Designing a minibinder for Grainyhead-like protein 1 homolog

Target sequence: MKRMACVAEEDICVPQPKKPKVDLQRRVLLYVRKECDEVFDALMLRSPTLNALTEAISEKYALPIDKKARVYQKSKKGVLVNMDDNMIQHYSNEDTFILAVESSAESFRVTLSEI

Starting binder: GEREALRRVREAAREVRRRYPGAPYEIEYQPHSPEAIARFEFRDFYIYLFYDLRRDTLEIARLLRRASQ

Here is the predicted structure of the unmutated complex.
Amino acid sequence: MKRMACVAEEDICVPQPKKPKVDLQRRVLLYVRKECDEVFDALMLRSPTLNALTEAISEKYALPIDKKARVYQKSKKGVLVNMDDNMIQHYSNEDTFILAVESSAESFRVTLSEI
Amino acid sequence: GEREALRRVREAAREVRRRYPGAPYEIEYQPHSPEAIARFEFRDFYIYLFYDLRRDTLEIARLLRRASQ
Repeated sequence: MKRMACVAEEDICVPQPKKPKVDLQRRVLLYVRKECDEVFDALMLRSPTLNALTEAISEKYALPIDKKARVYQKSKKGVLVNMDDNMIQHYSNEDTFILAVESSAESFRVTLSEI
Repeated sequence: GEREALRRVREAAREVRRRYPGAPYEIEYQPHSPEAIARFEFRDFYIYLFYDLRRDTLEIARLLRRASQ
């Protein structure tokens, strides 16, 4: 049997080149870029949670996973808000942010700024 | 590399195009991951295809669009 990745609802299956990665949780796709970049990257969260966000950022930008991440959202007015699962639950797919990552001795500070 | 990743995603995109002829779509390569991505835009949802070069995997996702005002 060929390895397939399928969208059962749409009756579409595509061949897998190797073992499939299966994720049954509700995924959230964001677009992020650093201030200095012109092009946004797709950032896929396995679930709408803070842990999934930090995991996705760590994986894409090769950040050390053993440091604590302090995560904020910055509003259009510049108000800095602590990020939590509830805020992420309300994200829509393709929501877009400017990503800032600042390193300190004990932790990373991650800020998603609204555009 | 990039050429193979794009080939894989284009191949998979043909299956989506067969099911939804004429659907608008884009294909791109993102070197940071690295990965190739196909994005199909429908009225209420997206179909995304991701080919992850590092893991040599192809994923398909149906993602709801934001509700329009």

All structures and binding effects here are computed by a model, not measured.

1. Q: Glu15, in the binder's first helix, grazes target Ile12, Cys13 and Val14. Claim: p.Glu15Phe is predicted to bind better than the starting design. Agree or disagree? A: Disagree; it is predicted to bind worse, and the start remains the running best. No reliable pose emerges, so perhaps the rigid ring fits poorly here.

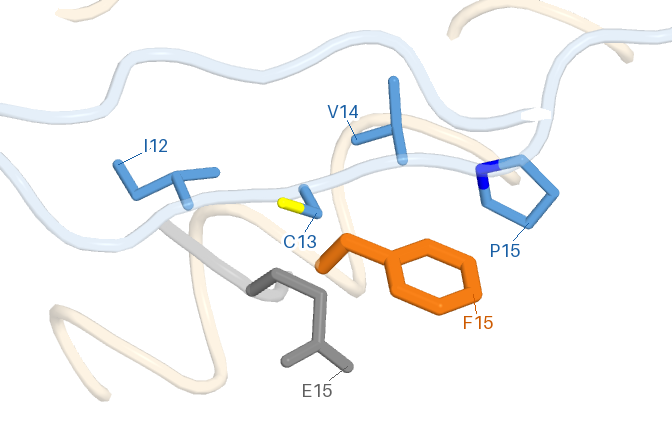
Close-up of p.Glu15Phe with target Ile12, Cys13 and Val14, showing the old side chain in gray, the new in orange and target residues in blue. Throughout, dashed lines are the polar contacts of just the one model drawn; the text goes by what most predictions agree on, which may be fewer bonds.

2. Q: Binder Arg62, on strand 4, lies against target Val7 and forms a salt bridge with Glu10. Would p.Arg62Glu lose grip in the model? A: Yes, its modelled grip loosens sharply, and its placement becomes uncertain. Reversing the charge probably turns attraction to target Glu10 into repulsion.

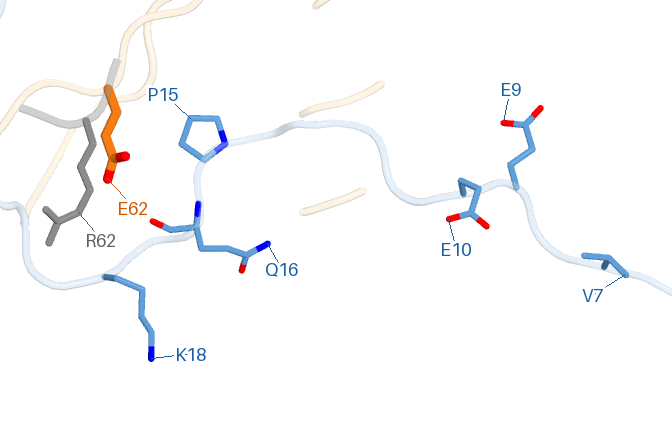
The p.Arg62Glu change with target Val7, Glu9 and Glu10.

3. Q: Binder Ala61, also on strand 4, only brushes target Arg27. What is the expected affinity change for p.Ala61Tyr? A: An increase, making this the running best. The tyrosine rests against target Arg27 and Met44, probably covering surface that alanine cannot reach. Binder Arg19 gains a salt bridge to target Glu10, while binder Glu59 loses one to Arg27.

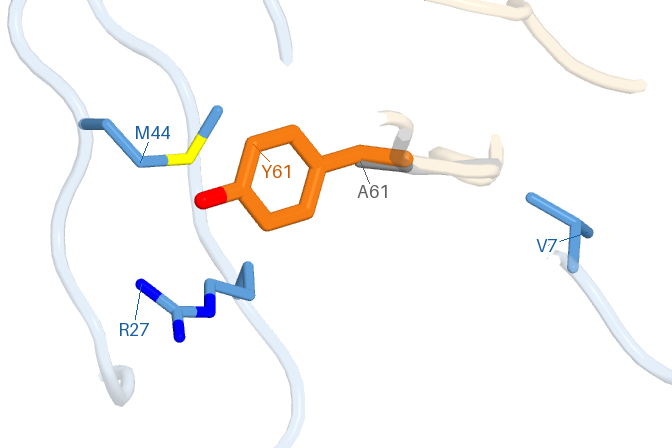
The p.Ala61Tyr change with target Val7, Arg27 and Met44.

4. Q: Binder Tyr61 now contacts target Arg27 and Met44. Claim: p.Tyr61Gln improves predicted binding. Agree or disagree? A: Disagree; predicted binding is far worse. Glutamine keeps target Arg27 but misses Met44, suggesting that a flexible polar chain cannot replace the ring. Binder Glu59 regains its salt bridge, but binder Arg19 and Arg55 lose theirs.

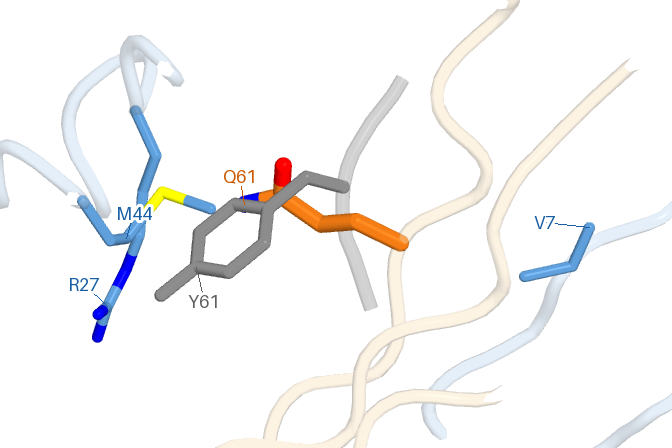
The p.Tyr61Gln change with target Arg27 and Met44.

5. Q: Ala67, in the binder's tail, sits against target His90 and Tyr91. Would p.Ala67Thr weaken the modelled grip? A: No, it stays about the same, and the change is not kept. Threonine touches target Arg26 and hydrogen-bonds to the Tyr91 backbone, apparently trading one set of contacts for a comparable one.

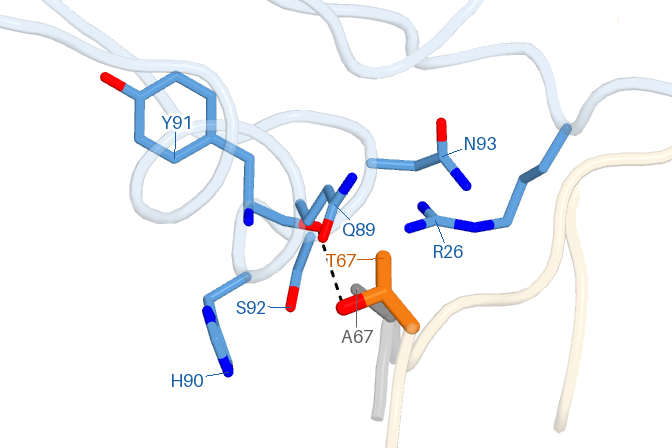
The p.Ala67Thr change with target Arg26, His90 and Tyr91.

6. Q: Binder Phe50, on strand 3, meets target Ala42 and Met44. How is affinity expected to respond to p.Phe50Trp? A: With a large increase, so this becomes the running best. Tryptophan keeps both contacts and adds target Leu29; its broader ring probably covers this hydrophobic patch more fully. The binder shifts, its Gln30 reaching target Lys60 and its Pro31 reaching Val39 and Asp41, while its first helix loses contacts with target Ile12 and Val14.

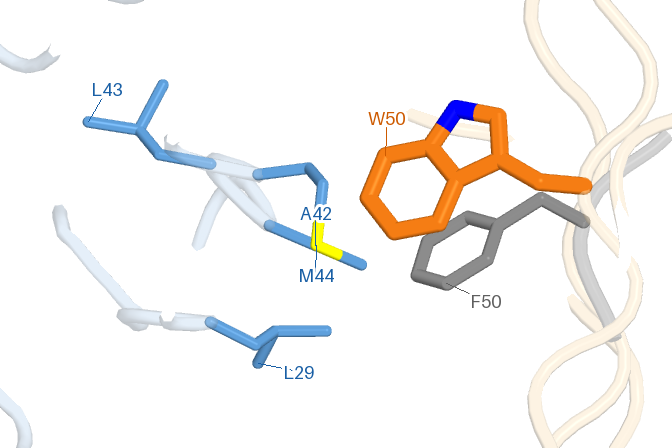
The p.Phe50Trp change with target Leu29, Ala42 and Met44.

7. Q: Binder Arg39, on strand 2, makes a salt bridge with target Glu94. Claim: p.Arg39Glu is a better predicted binder than the running best. Agree or disagree? A: Disagree; it is predicted to bind far worse, without a dependable pose. The likely cause is an acid facing another acid where opposite charges had paired.

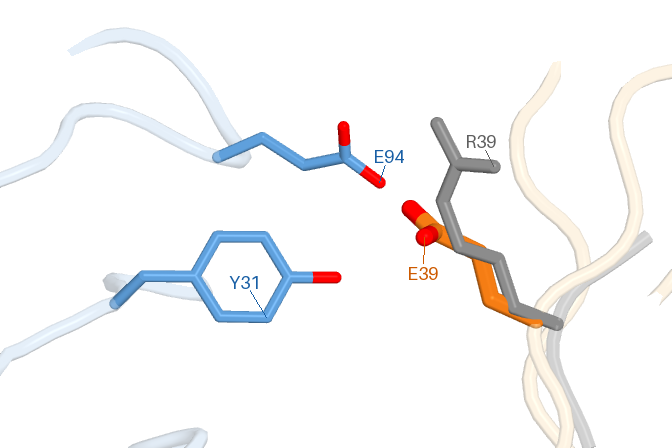
The p.Arg39Glu mutant overlaid on the earlier pose, with target Tyr31 and Glu94.

8. Q: Val16, in the binder's first helix, now has no lasting target contact. Would p.Val16Thr lose grip in the model? A: Yes, its modelled grip loosens greatly, and no clear pose is found. Contacts do not explain this; a hydroxyl might disturb the binder's own hydrophobic packing.

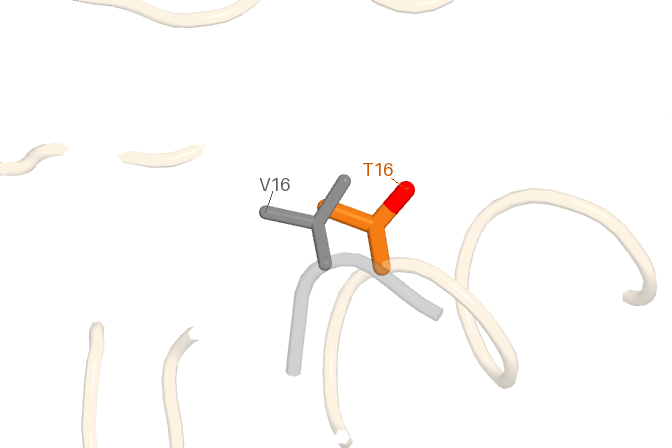
The p.Val16Thr change, with no target residue close enough to draw.

9. Q: Binder Thr57, on strand 4, makes no consistent contact with the target. What affinity change is expected for p.Thr57Glu? A: A decrease. Glutamate only skims target Pro17 and Lys18, and the pose moves. Binder Pro31 loses its packing and binder His32 its backbone hydrogen bond to target Asp41, which may account for the decline.

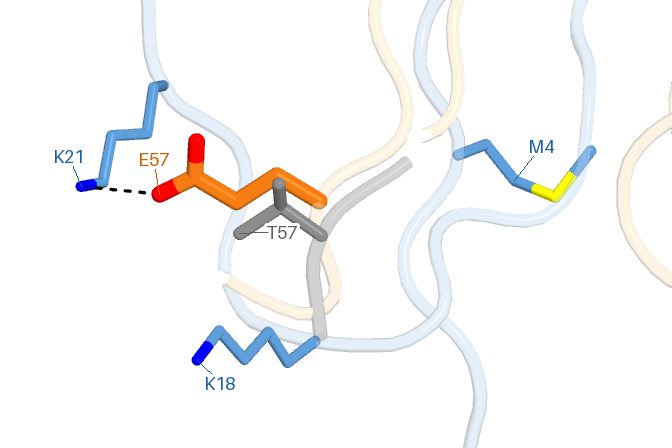
The p.Thr57Glu change with target Met4, Lys18 and Lys21.

10. Q: Ala12, in the binder's first helix, touches target Met1. Claim: p.Ala12Leu binds better in the model. Agree or disagree? A: Disagree; modelled binding is much worse, and the complex has no trustworthy arrangement. Leucine may be too large here, though whether it crowds the target or the binder itself is unclear.

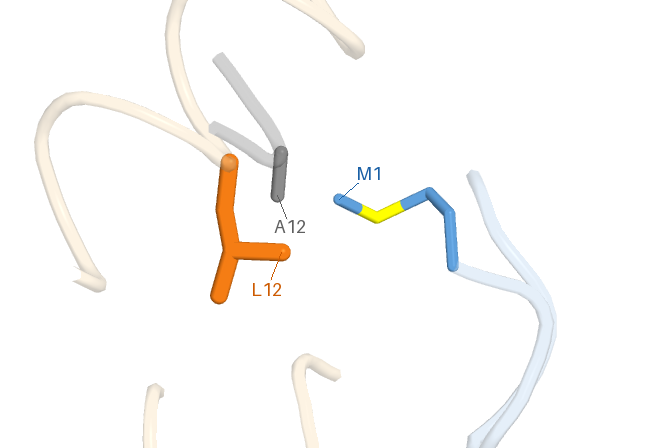
The p.Ala12Leu mutant overlaid on the earlier pose, with target Met1.

11. Q: Pro31, in a binder loop, nestles against target Val39, Phe40 and Asp41. Would p.Pro31Ala cost any predicted grip? A: Yes, the predicted grip loosens. Alanine keeps no stable contact, the binder moves, and neighbouring His32 loses its backbone hydrogen bond to target Asp41. Proline probably supplies both contact surface and a stiffer loop.

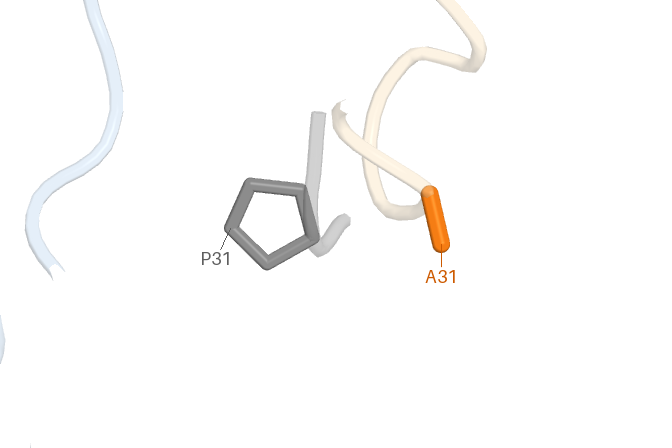
The p.Pro31Ala change with the old binder overlaid on the new pose and no target residue close enough to draw.

12. Q: Leu6, early in the binder's first helix, has no persistent target contact. What is the expected effect of p.Leu6Arg on affinity? A: An increase, and the mutant becomes the running best. Arginine makes no lasting contact either, but the pose adjusts and binder Tyr46 settles against target Asn93. The benefit seems indirect, and the contacts leave its cause open.

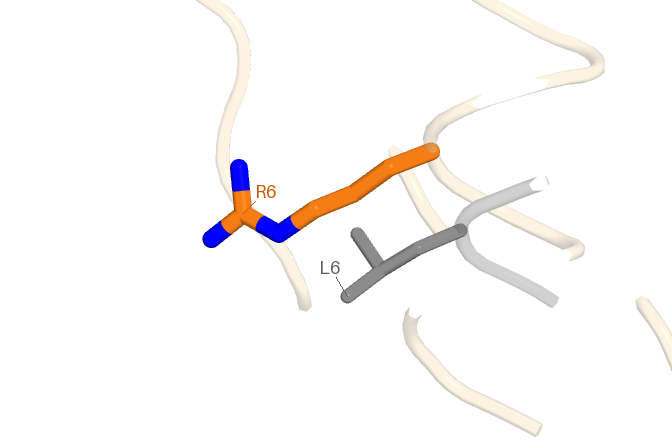
The p.Leu6Arg change, with no target residue close enough to draw.

13. Q: Binder Tyr61 still lies against target Arg27 and Met44. Claim: p.Tyr61Val is predicted to beat the running best. Agree or disagree? A: Disagree; it is predicted to bind far worse. Valine touches both residues, but the pose shifts and binder Tyr46 leaves target Asn93. A short branched group probably cannot match the ring's broad face, even with the same partners.

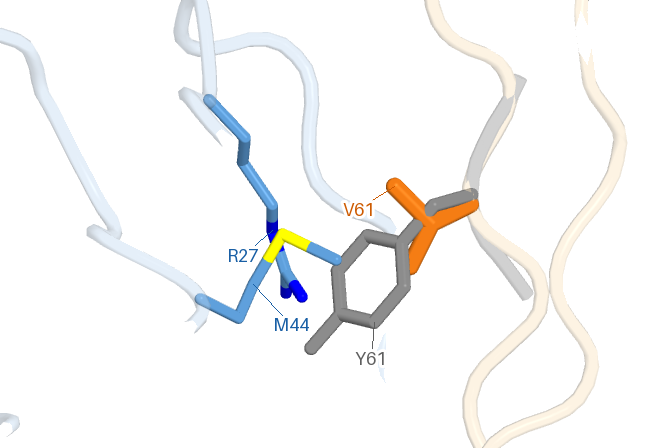
The p.Tyr61Val change with target Arg27 and Met44, the old binder overlaid on the new pose.

14. Q: His32, in the binder's loop, hydrogen-bonds to target Asp41 through both backbone and side chain, and touches target Tyr61. Would p.His32Phe slacken the modelled grip? A: Yes, greatly. Phenylalanine leans on target Lys60 and Tyr61, but the bonds to Asp41 disappear, as do hydrogen bonds from binder Gln30 and Ser33. Histidine's ring nitrogens, which phenylalanine lacks, probably help anchor the loop.

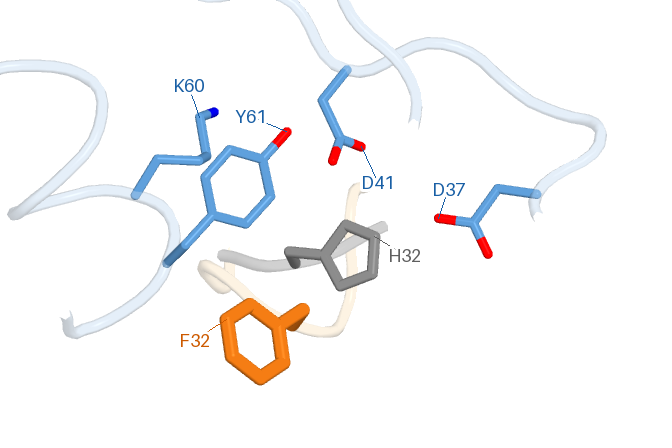
The p.His32Phe change with target Asp41, Lys60 and Tyr61.

15. Q: Binder Glu35, on strand 2, forms a salt bridge with Lys60 in a target helix. What affinity change is expected for p.Glu35Tyr? A: A large decrease. Tyrosine finds no steady partner, and as the binder shifts, its Gln30, Pro31 and His32 all lose contacts. The charge pair likely helps hold that loop against the target.

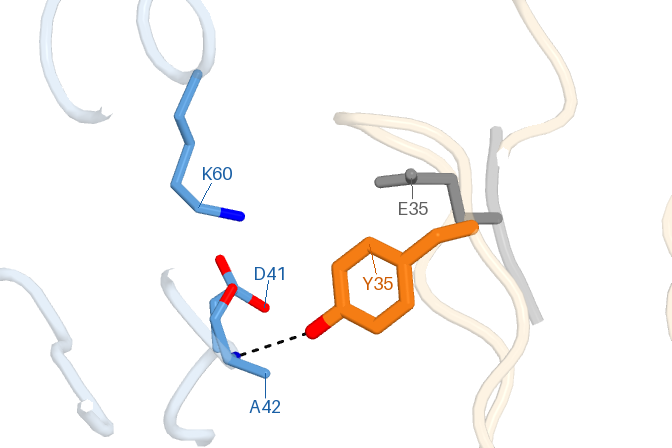
The p.Glu35Tyr change with target Asp41, Ala42 and Lys60.

16. Q: Consider again binder Tyr61, against target Arg27 and Met44. Claim: p.Tyr61Ala improves predicted binding now that binder Trp50 and Arg6 are present. Agree or disagree? A: Disagree; predicted binding is worse. Alanine just grazes target Val7 and Arg27, and although the binder's first helix regains contacts, the ring still appears useful. Why alanine costs less than valine is not evident from the contacts.

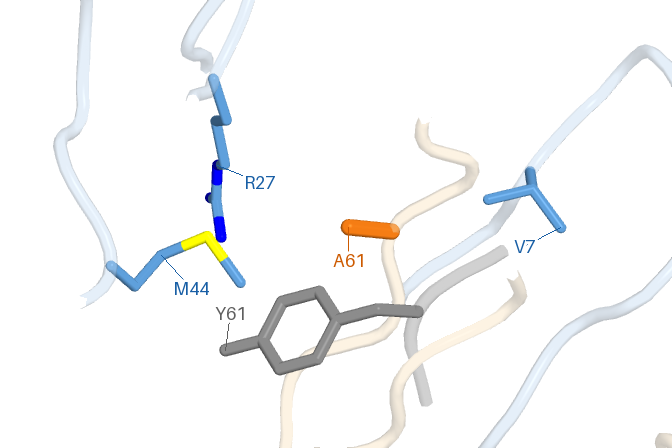
The p.Tyr61Ala change with target Val7, Arg27 and Met44.

17. Q: Binder Ile60, on strand 4, lightly touches target Ala5 and Cys6. Would p.Ile60Leu lose grip in the model? A: No, its modelled grip is about equal, and the running best stands. In a shifted pose, leucine meets target Val7, Ile12 and Val14, and the binder's first helix adds contacts nearby. Extra contact with this stretch of the target seems to bring little.

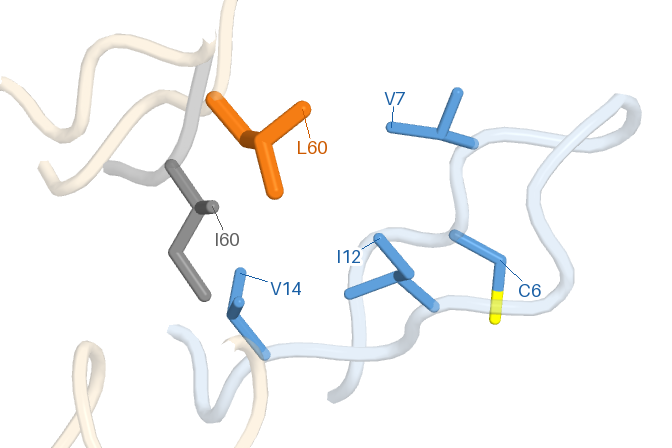
The p.Ile60Leu change with target Val7, Ile12 and Val14.

18. Q: Binder Trp50 covers target Leu29, Ala42 and Met44. What is the expected affinity change for p.Trp50Ile? A: A large decrease, with no convincing pose. Isoleucine is hydrophobic too, so the patch probably needs the size and flatness of a large ring.

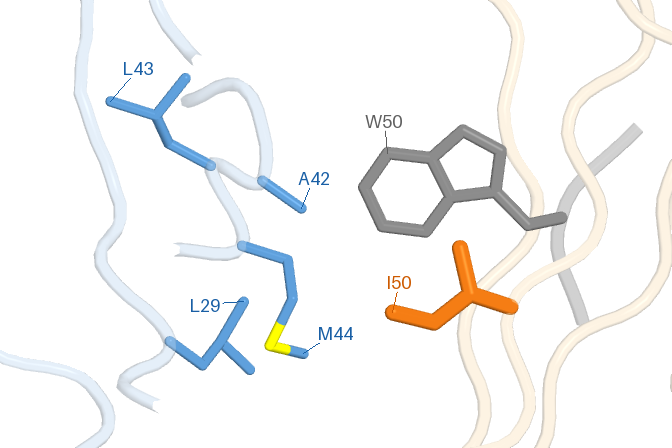
The p.Trp50Ile change with target Leu29, Ala42 and Met44.

The best design overall carries p.Leu6Arg/p.Phe50Trp/p.Ala61Tyr. It is predicted to bind far better than the start, with a confidently modelled interface.

Final binder: GEREARRRVREAAREVRRRYPGAPYEIEYQPHSPEAIARFEFRDFYIYLWYDLRRDTLEIYRLLRRASQ

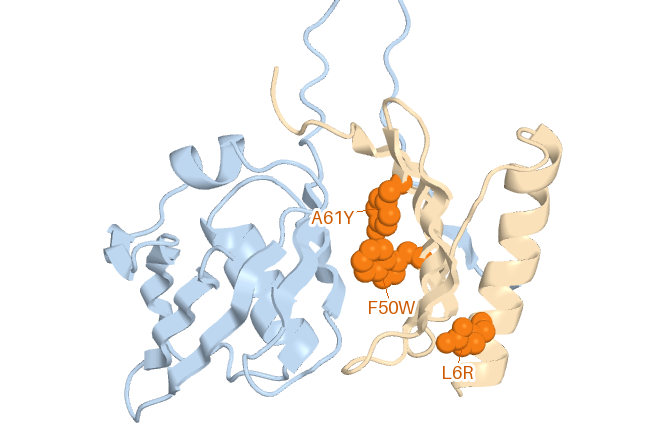
The whole final complex, with the target pale blue, the binder pale orange and the changed side chains as orange spheres.

What does this target want? The predictions favor large aromatic side chains on the binder's strands: Trp50 over target Leu29, Ala42 and Met44, and Tyr61 against target Arg27 and Met44. They also favor a binder loop with rigid Pro31 and hydrogen-bonding His32 at target Asp41, an acid at binder position 35 for target Lys60, and a base at 39 for target Glu94. Binder Tyr46, Tyr48, Leu63 and Leu64 add contacts around target Leu29, Tyr31, Asn93 and Glu94, though none was varied.

The predictions argue against smaller side chains at binder positions 50 and 61, reversed charges at 39 or, in the starting pose, 62, and aromatic replacements for His32 or Glu35. Positions with little target contact also need care: arginine is favored at binder position 6, but leucine at 12, phenylalanine at 15, threonine at 16 and glutamate at 57 all lower predicted binding.